The site on diacetylchitobiose deacetylase, an archaeal enzyme that removes an acetyl group from a chitin-derived sugar, poses a mixed chemical problem. Part of it is helical and largely nonpolar, with Trp174, Leu178, Val180, Ile181 and Met184 exposed among polar neighbours. Beside this lie loops in which Pro132, Val136 and Phe138 alternate with charged residues, notably Arg105, Asp137 and Glu139. A binder must cover the nonpolar surface without leaving the charges unanswered.

The target sequence was: MNILAIGAHPDDVELGCGGTISKHLLIGDVVYVLILTNGEKGNHDLNKQECFNSLEKLGINRSNVLFGNFSDGFVVSDQKLIDFMEKKINELNIERVYCHYPYDRHQDHRNSSTAASSAARKIPTLLLYQGPSTSVDFEPHYFIDISPEMLSKKINALSCYESQTKKNIINLEWVRSLAVINGMRVYTKYAEAFALNHMVEGGGKNV

The starting minibinder, the first current lead, was: GSAIIDAIMAGMSPETQEKFKAAVKVHAALYASILRDADDADPEEVERELALLRRKMPRDFKRFFGVTFDDDLFRAILNSQ

Here is the predicted structure of the unmutated complex.
């Protein structure tokens, strides 16, 4: 299966579905990551390097990491963004997208989610992940169990963002605790939780 | 640290205590993140998010642990940071 995980900023994809990505790779799926911005202004080369290092810890080859080069804080859900995402979905034969839940305290997350829902309208599956700024109204309906090893890869990947972890902007204790709570909801040790935009059973392009 | 949280956990297995601590951390971190974002946010959105949290916490703690939720437990969890 060809998977695309979309995040507005470096770390969003790891926070939202890092364990799930590790699971997809283990079962032989091909995973691409699209990051729309280069992170906070300052040192974009360092931010990209930390992002490549992080995604490599999940098992993502650097050639499968894509940057949109949109401006941090200025992601707008317009035709340009929709066309950009749709082009990547088509070129890569994507069958499943992971993106932000649409109700989020960060405008780039909301706009990324809205654009992705339009761009992914013709593919079988769009799942919506949570992160630290996701609205409290997040009510997940789809859970993916993750092993202790998959959670460890998620934590190791997030640790590559050294300035963010030192400033406690990335809270690794929260990441572990959230996996426990989501696992408890479905009687597994750990899980990642998703809201559904849509899922079509047996609707893959190659079926 | 909270005596209220410790008293509730005293009757739980070690495994259930670890899950309860995880639930405390998730909800306390969620509260802290809403407050951290509040100075740059629409006040109505902040109030909406806090109101949702006040409903979600009692529901989640009763569902997962059978714990009856009161104002003292709510404050203990939010102050557990």
């Amino acid at each position: 299966m060809n998977i695309l995980a979309i995040g507005a900023h470096p770390d969003d994809v790891e926070l939202g579905c890092g364990g799930t990505i590790s699971k997809h790779l283990l079962i032989g799926d091909v995973v691409y990551v699209l990051i729309l911005t280069n992170g906070e202004k300052g040192n974009h080369d360092l931010n990209k390097q930390e992002c490549f290092n992080s995604l490599e810890k999940l098992g993502i080859n650097r050639s499968n990491v894509l940057f949109g080069n949109f401006s941090d804080g200025f992601v707008v859900s317009d035709q340009k963004l929709i066309d950009f995402m749709e082009k990547k979905i088509n070129e890569l034969n994507i069958e499943r997208v992971y993106c932000h839940y649409p109700y989020d305290r960060h405008q780039d997350h909301r706009n990324s989610s809205t654009a992705a829902s339009s761009a992914a309208r013709k593919i079988p599956t769009l799942l919506l992940y949570q992160g630290p700024s996701t609205s409290v109204d997040f009510e997940p309906h789809y859970f993916i169990d993750i092993s202790p090893e998959m959670l460890s890869k998620k934590i190791n990947a997030l640790s590559c963002y050294e300035s963010q972890t030192k400033k406690n902007i990335i809270n690794l204790e929260w990441v572990r605790s959230l996996a426990v709570i989501n696992g408890m909801r479905v009687y597994t040790k750990y899980a990642e939780a998703f809201a559904l935009n849509h899922m079509v059973e047996g609707g893959g392009k190659n079926v | 640290g909270s005596a209220i949280i410790d008293a509730i956990m005293a009757g739980m297995s070690p495994e259930t205590q670890e899950k309860f601590k995880a639930a405390v951390k998730v909800h306390a971190a969620l509260y802290a993140s809403i407050l951290r974002d509040a100075d740059d946010a629409d006040p109505e959105e902040v109030e909406r998010e806090l109101a949702l949290l006040r409903r979600k916490m009692p529901r989640d703690f009763k569902r997962f642990f059978g714990v009856t939720f009161d104002d003292d437990l709510f404050r203990a969890i939010l102050n557990s940071q």

In the starting model, the binder's second helix placed Ala22, Val26 and Ala29 against the target's nonpolar helical surface. Its third helix brought Glu49 to the target's Arg105 and Ser135, Leu52 to Val136, and Phe64 to Met184. All structures here were computer models, and the effects on binding were predicted from those models, not measured.

### V26M and A29Y

The first mutant enlarged two side chains on the binder's second helix, and its predicted binding was essentially unchanged. The current lead was kept. Val26 had packed on the target's Ser177 and Leu178; Met26 reached Leu178 and Ile181 instead. Tyr29 kept the contact that Ala29 had made with Trp174 and added Asn171. Binder Ala22 lost its contact with Ile181, so the extra bulk may have redistributed nonpolar contact more than it increased it.

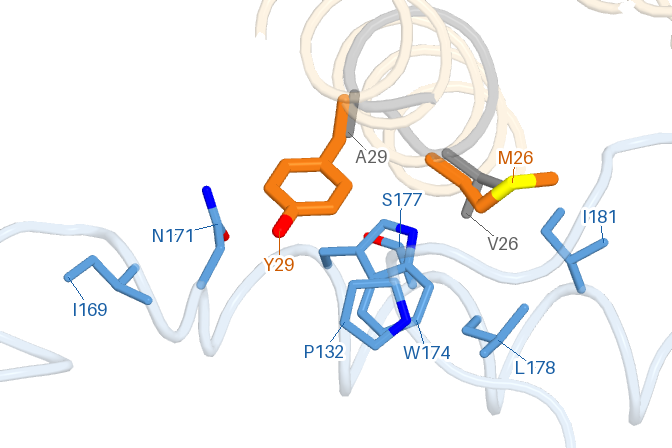
The edits V26M and A29Y, with the old side chains in gray, the new ones in orange and target residues including Trp174, Leu178 and Ile181 in blue. The close-ups each come from a single predicted structure, whose polar contacts are dashed; some don't hold up in repeat predictions, and the text doesn't count them.

### S33Q and E49T

This mutant changed one polar residue on each of two binder helices, and by the model it was far less likely to bind than the current lead, which stayed in place. Ser33 had hydrogen-bonded to the target's Arg105, whereas Gln33 made only slight contact there. Glu49 had formed a salt bridge with Arg105 and hydrogen bonds to Ser135 and the backbone of Val136; Thr49 kept only packing on Val136. The combined loss of polar contacts probably mattered, but the pair does not show which edit cost more.

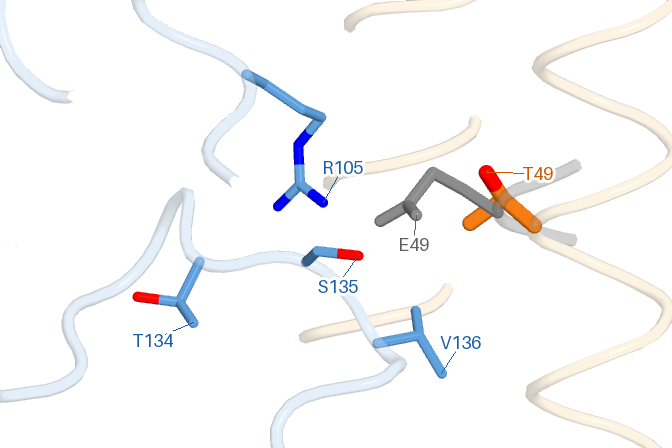
The edit E49T beside target residues Arg105, Thr134, Ser135 and Val136.

### R48E and E49F

With two neighbouring charges altered on the binder's third helix, predicted binding was much weaker, and the current lead was retained. Arg48 had formed a salt bridge with the target's Asp137; Glu48 made no lasting contact with the target. Phe49 lost every polar contact of Glu49 and only grazed Val136. Placing a negative charge near Asp137 was probably unfavorable, although the share due to E49F cannot be separated.

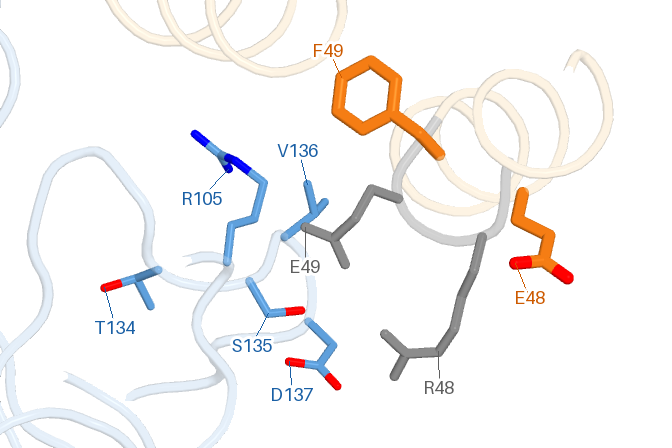
The edits R48E and E49F beside target residues Arg105, Ser135, Val136 and Asp137.

### A22N and V26S

Two nonpolar residues on the binder's second helix became polar here, and predicted binding was weaker than the current lead's. Neither edit was carried forward. Asn22 gained a hydrogen bond to the target's Ser177 but lost Ala22's contact with Ile181. Ser26 still touched Ser177 but no longer reached Leu178. The likely reason is that, taken together, the edits gave up nonpolar contact that one new hydrogen bond did not repay.

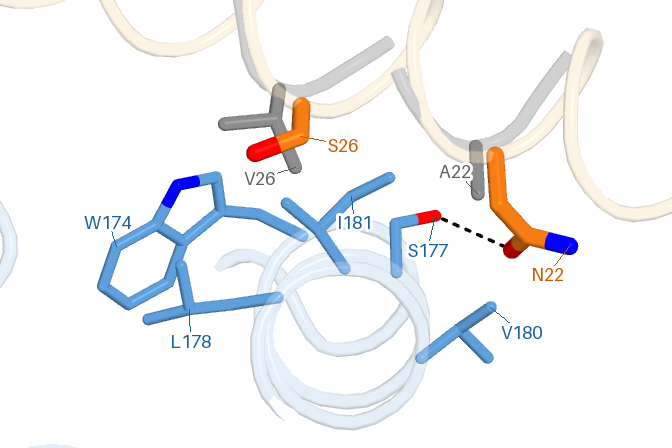
The edits A22N and V26S beside target residues Ser177, Leu178, Val180 and Ile181.

### K25V and F64L

This mutant paired an edit on the binder's second helix with one on its third, and it was more likely to bind, by the model. It became the current lead, carrying both edits forward. Lys25 had formed a salt bridge with the target's Glu173; Val25 gave that up and packed on Glu173 and Ser177. Leu64 kept Phe64's contacts with Met184 and Arg185. Elsewhere, Ser33 gained a hydrogen bond to the backbone of Pro132, and Leu53 packed on Val136, while Asp60 lost its salt bridge with Arg185. One inference is that the smaller, nonpolar side chains suited this surface, but the contacts do not settle which edit helped.

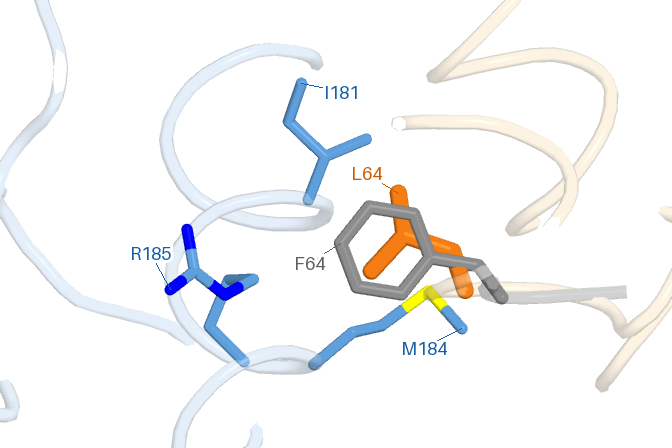
The edit F64L beside target residues Ile181, Met184 and Arg185.

### A22D and S33V

Tested on the new lead, this pair placed a charge at binder position 22 and removed a hydroxyl at 33. Predicted binding was about level with the current lead, which remained. Asp22 hydrogen-bonded to the target's Ser177 and kept the packing on Ser177 and Val180, adding Ile181. Val33 lost Ser33's hydrogen bonds to Arg105 and to the backbone of Pro132, and hardly met either residue. Gains at one position may have offset losses at the other.

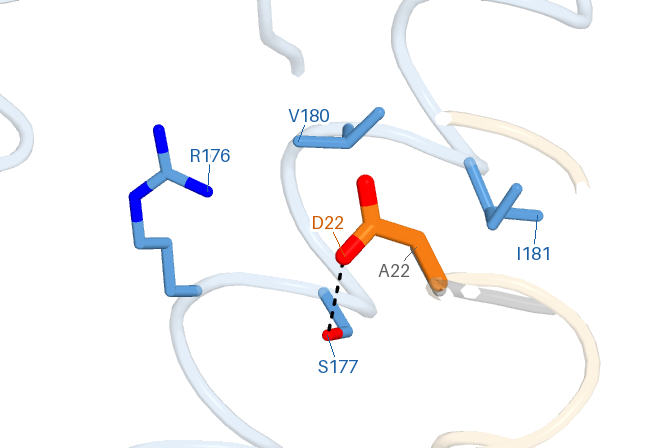
The edit A22D beside target residues Arg176, Ser177, Val180 and Ile181.

### S33N and L52F

Here an amide replaced the hydroxyl at binder position 33 and an aromatic ring replaced Leu52. The model saw no real difference in binding, so the lead did not change. Asn33 kept the hydrogen bond to the backbone of the target's Pro132 and packed on that residue, but lost the one to Arg105. Phe52 held Val136 and added Asp137. Ile34 also moved onto Val136 as Leu53 and Lys56 left it, so nonpolar contact was probably exchanged, with little net gain.

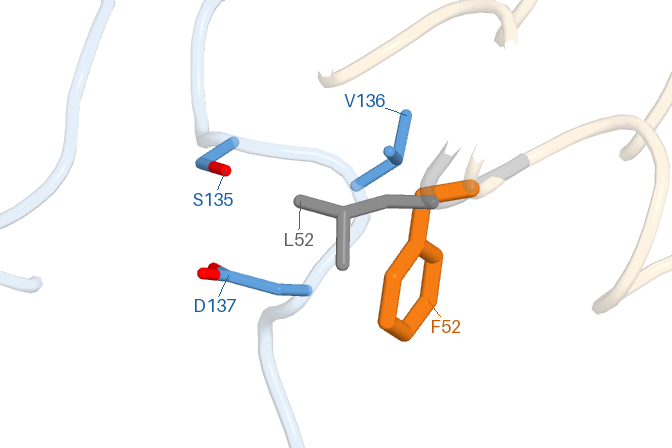
The edit L52F beside target residues Ser135, Val136 and Asp137.

### E49N and L52V

Both edits lay on the binder's third helix, and the mutant was less likely to bind than the current lead, by the model. It was set aside. Asn49 kept packing on the target's Val136 but lost the salt bridge with Arg105 and the hydrogen bonds to Ser135 and the Val136 backbone. Val52 still packed on Val136 and also met Asp137. Neutral asparagine could not replace glutamate's charge, which may have contributed, though the shorter Val52 was not tested separately.

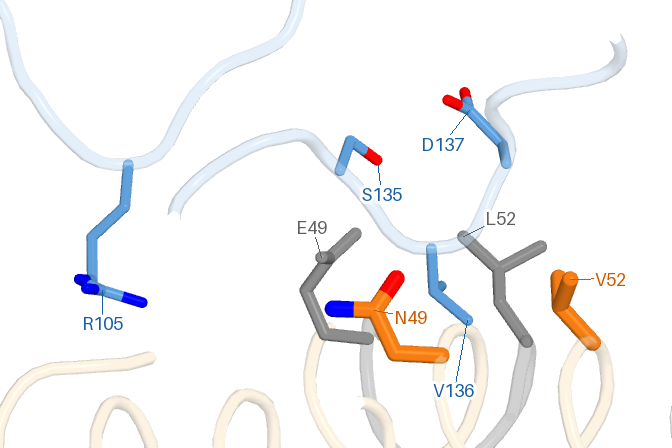
The edits E49N and L52V beside target residues Arg105, Ser135, Val136 and Asp137.

### E49L and L64I

A nonpolar residue replaced Glu49, and Leu64 became its branched isomer. Predicted binding was nearly the same, and the current lead stood. Leu49 packed on the target's Val136 but made none of glutamate's polar contacts. Ile64 kept Met184 and lost Arg185. Lys56 gained hydrogen bonds to the backbones of Val136 and Phe138, yet Ala29 lost Trp174 and binder Arg36 came close to the like-charged Arg105. The contacts do not clearly explain why so much loss was tolerated.

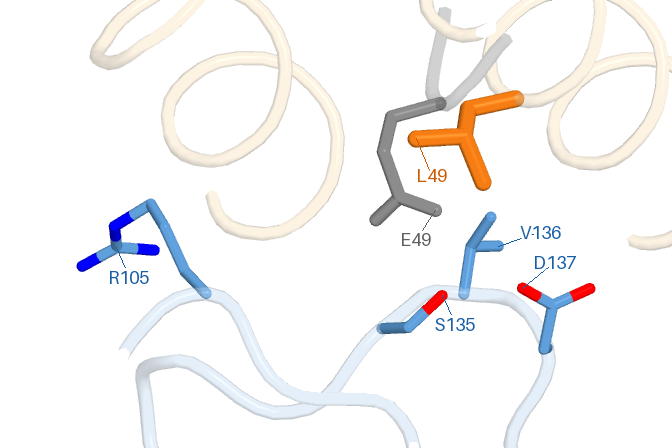
The edit E49L beside target residues Arg105, Ser135, Val136 and Asp137.

### S33G and I34F

This mutant removed one side chain from the binder's second helix and enlarged the next. Its predicted binding was weaker, and the current lead was kept. Gly33 lost both of Ser33's hydrogen bonds, to the target's Arg105 and to the backbone of Pro132. Phe34 packed on Arg105 and Val136, which Ile34 had only brushed. However, Leu30 lost Val136, and Glu49 lost its salt bridge with Arg105. The added ring probably did not repay these combined losses.

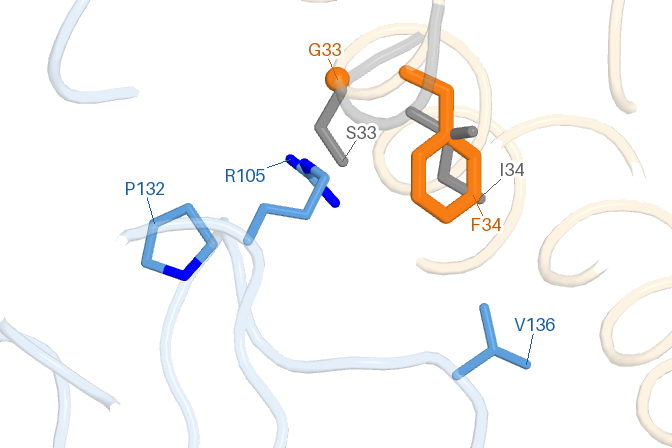
The edits S33G and I34F beside target residues Arg105, Pro132 and Val136.

### A23M and V26Y

Two larger side chains were placed on the binder's second helix, and by the model this mutant was less likely to bind. Neither edit entered the current lead. Met23 packed on the target's Ile181, where Ala23 had made only marginal contact. Tyr26 kept Leu178 and Ile181, gained Trp174 and lost Ser177. The contacts alone do not explain the weaker prediction; the combined bulk may have fitted this surface poorly.

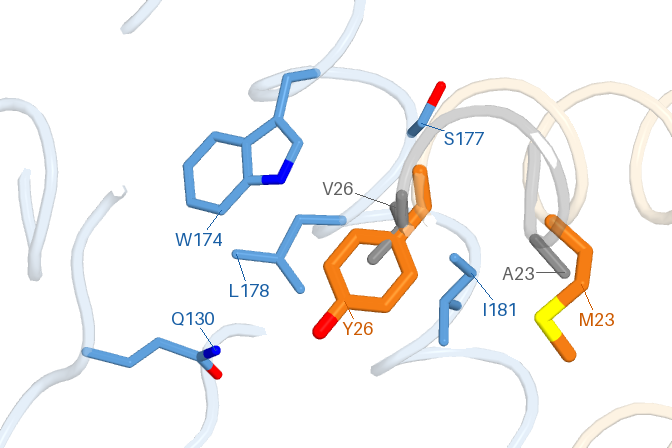
The edits A23M and V26Y beside target residues Trp174, Ser177, Leu178 and Ile181.

### L30Y and I34D

Tyrosine at binder position 30 and aspartate at 34 left predicted binding much as it was, so the current lead continued. Tyr30 still packed on the target's Val136. Asp34 formed a salt bridge with Arg105, which Ile34 had scarcely touched. Ser33 meanwhile lost its hydrogen bonds to Arg105 and the backbone of Pro132, and Ala29 lost Trp174. The new charge pairing may have compensated for those losses.

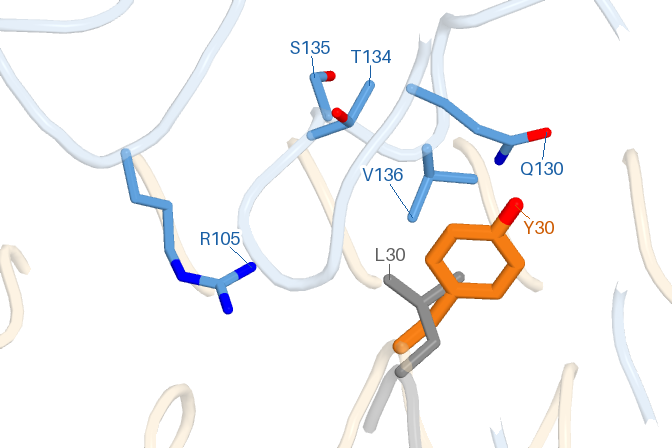
The edit L30Y beside target residues Arg105, Thr134, Ser135 and Val136.

### A29E and E49Y

This pair added an acid at binder position 29 and replaced another with an aromatic residue at 49. The model placed the mutant level with the current lead, which was not replaced. Glu29 hydrogen-bonded to the target's Asn171 while still packing on Trp174. Tyr49 lost all of Glu49's polar contacts but packed on Arg105. An aromatic ring can sit favorably beside a positive charge, which may have softened the loss.

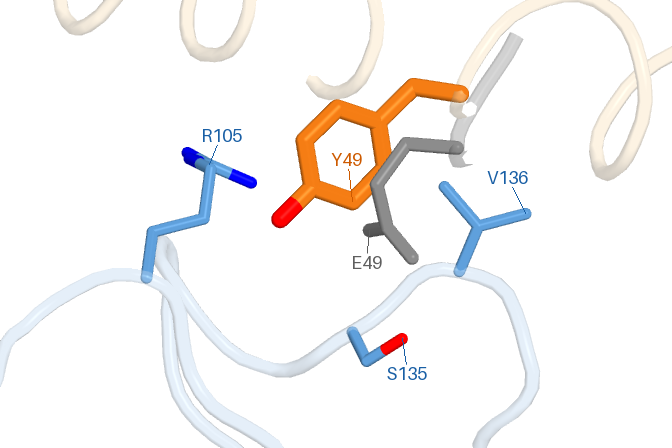
The edit E49Y beside target residues Arg105, Ser135 and Val136.

### D37G and E49G

Glycine replaced two binder acids that had both formed salt bridges with the target's Arg105. Predicted binding nevertheless held steady, and the current lead remained. Gly37 and Gly49 made only slight contact with the target. Lys56 gained hydrogen bonds to the backbones of Val136 and Phe138, and Asp60 formed a salt bridge with Arg185. Those gains may have helped, but the contacts do not fully account for the result.

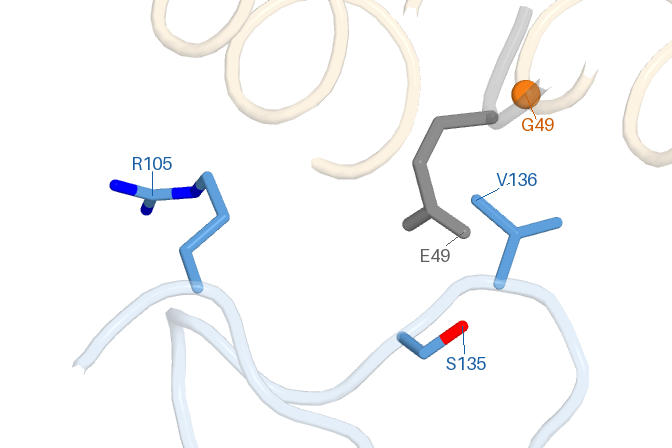
The edit E49G beside target residues Arg105, Ser135 and Val136.

### A29K and E49D

A lysine at binder position 29 was combined with a shorter acid at 49, and predicted binding was weaker than the current lead's. The mutant was dropped. Lys29 packed on the target's Asn171 and Trp174. Asp49 preserved the salt bridge with Arg105 and the packing on Val136, but lost the hydrogen bonds to Ser135 and the Val136 backbone. Its shorter side chain probably explains that lost reach, though not necessarily the whole outcome.

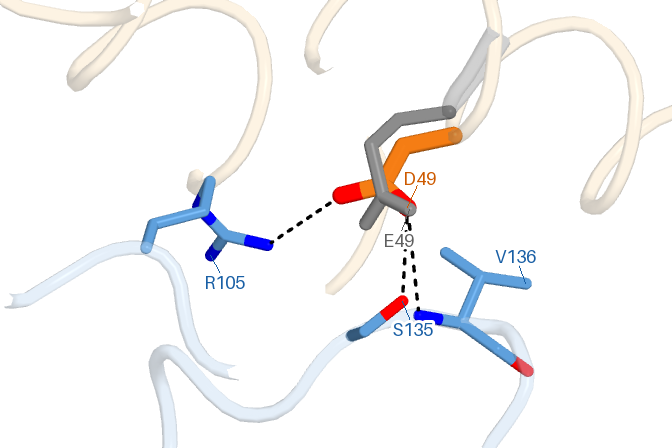
The edit E49D beside target residues Arg105, Ser135 and Val136.

### S33W and R63Y

This mutant introduced an aromatic residue on each of the binder's second and third helices, and its predicted binding was stronger. Both edits were carried forward into a new lead. Trp33 gave up Ser33's hydrogen bonds to the target's Arg105 and the Pro132 backbone, but packed on Pro132. Tyr63 removed a positive charge from beside Arg185 and touched that residue only lightly, while Asp60 formed a salt bridge with it. The broad tryptophan ring probably suited the proline surface, but R63Y may also have contributed.

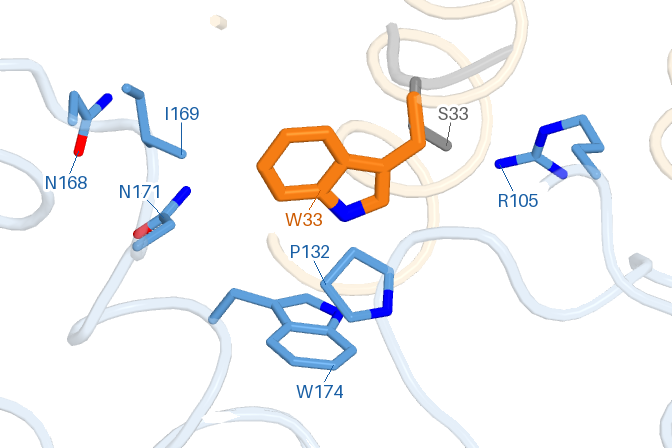
The edit S33W beside target residues Arg105, Pro132, Asn171 and Trp174.

### The final design and its lessons

The last mutant was the best design overall, with stronger predicted binding than the start. It carried K25V, S33W, R63Y and F64L.

The final binder sequence was: GSAIIDAIMAGMSPETQEKFKAAVVVHAALYAWILRDADDADPEEVERELALLRRKMPRDFKYLFGVTFDDDLFRAILNSQ

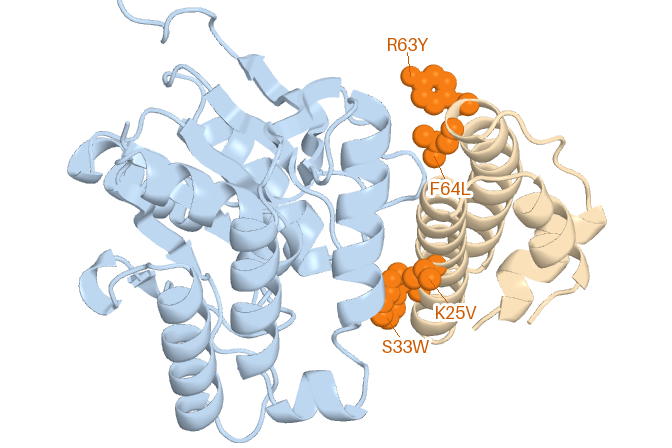
The whole final complex, with the target in pale blue, the binder in pale orange and the side chains that differ from the start as orange spheres.

The predictions favored a binder whose second helix covered the target's nonpolar helical surface with compact side chains. Ala22, Ala23, Val26 and Ala29 filled this role. Position 26 seemed to need a nonpolar residue of moderate size: methionine was tolerated, while serine and tyrosine appeared in weaker pairs. Position 22 was less strict, since aspartate was tolerated in one pair. Val25 and Leu64 arrived together in a stronger mutant, so their separate value is unknown.

At position 33, tryptophan against the target's Pro132 was favored, though only alongside R63Y. The hydrogen bonds of Ser33 did not appear essential, because valine was tolerated without them. On the third helix, Leu52 served Val136, and no replacement improved on it.

Glu49 answered Arg105, Ser135 and the Val136 backbone, and no substitute at 49 gave a stronger prediction. Yet leucine, tyrosine and glycine were each tolerated in pairs, so it is better regarded as a sound default than as a strict requirement. Reversing Arg48 near Asp137 is best avoided, with the caution that it was tested only beside E49F. More broadly, the predictions gave little reward for adding bulk or polar groups when existing contacts were lost in exchange.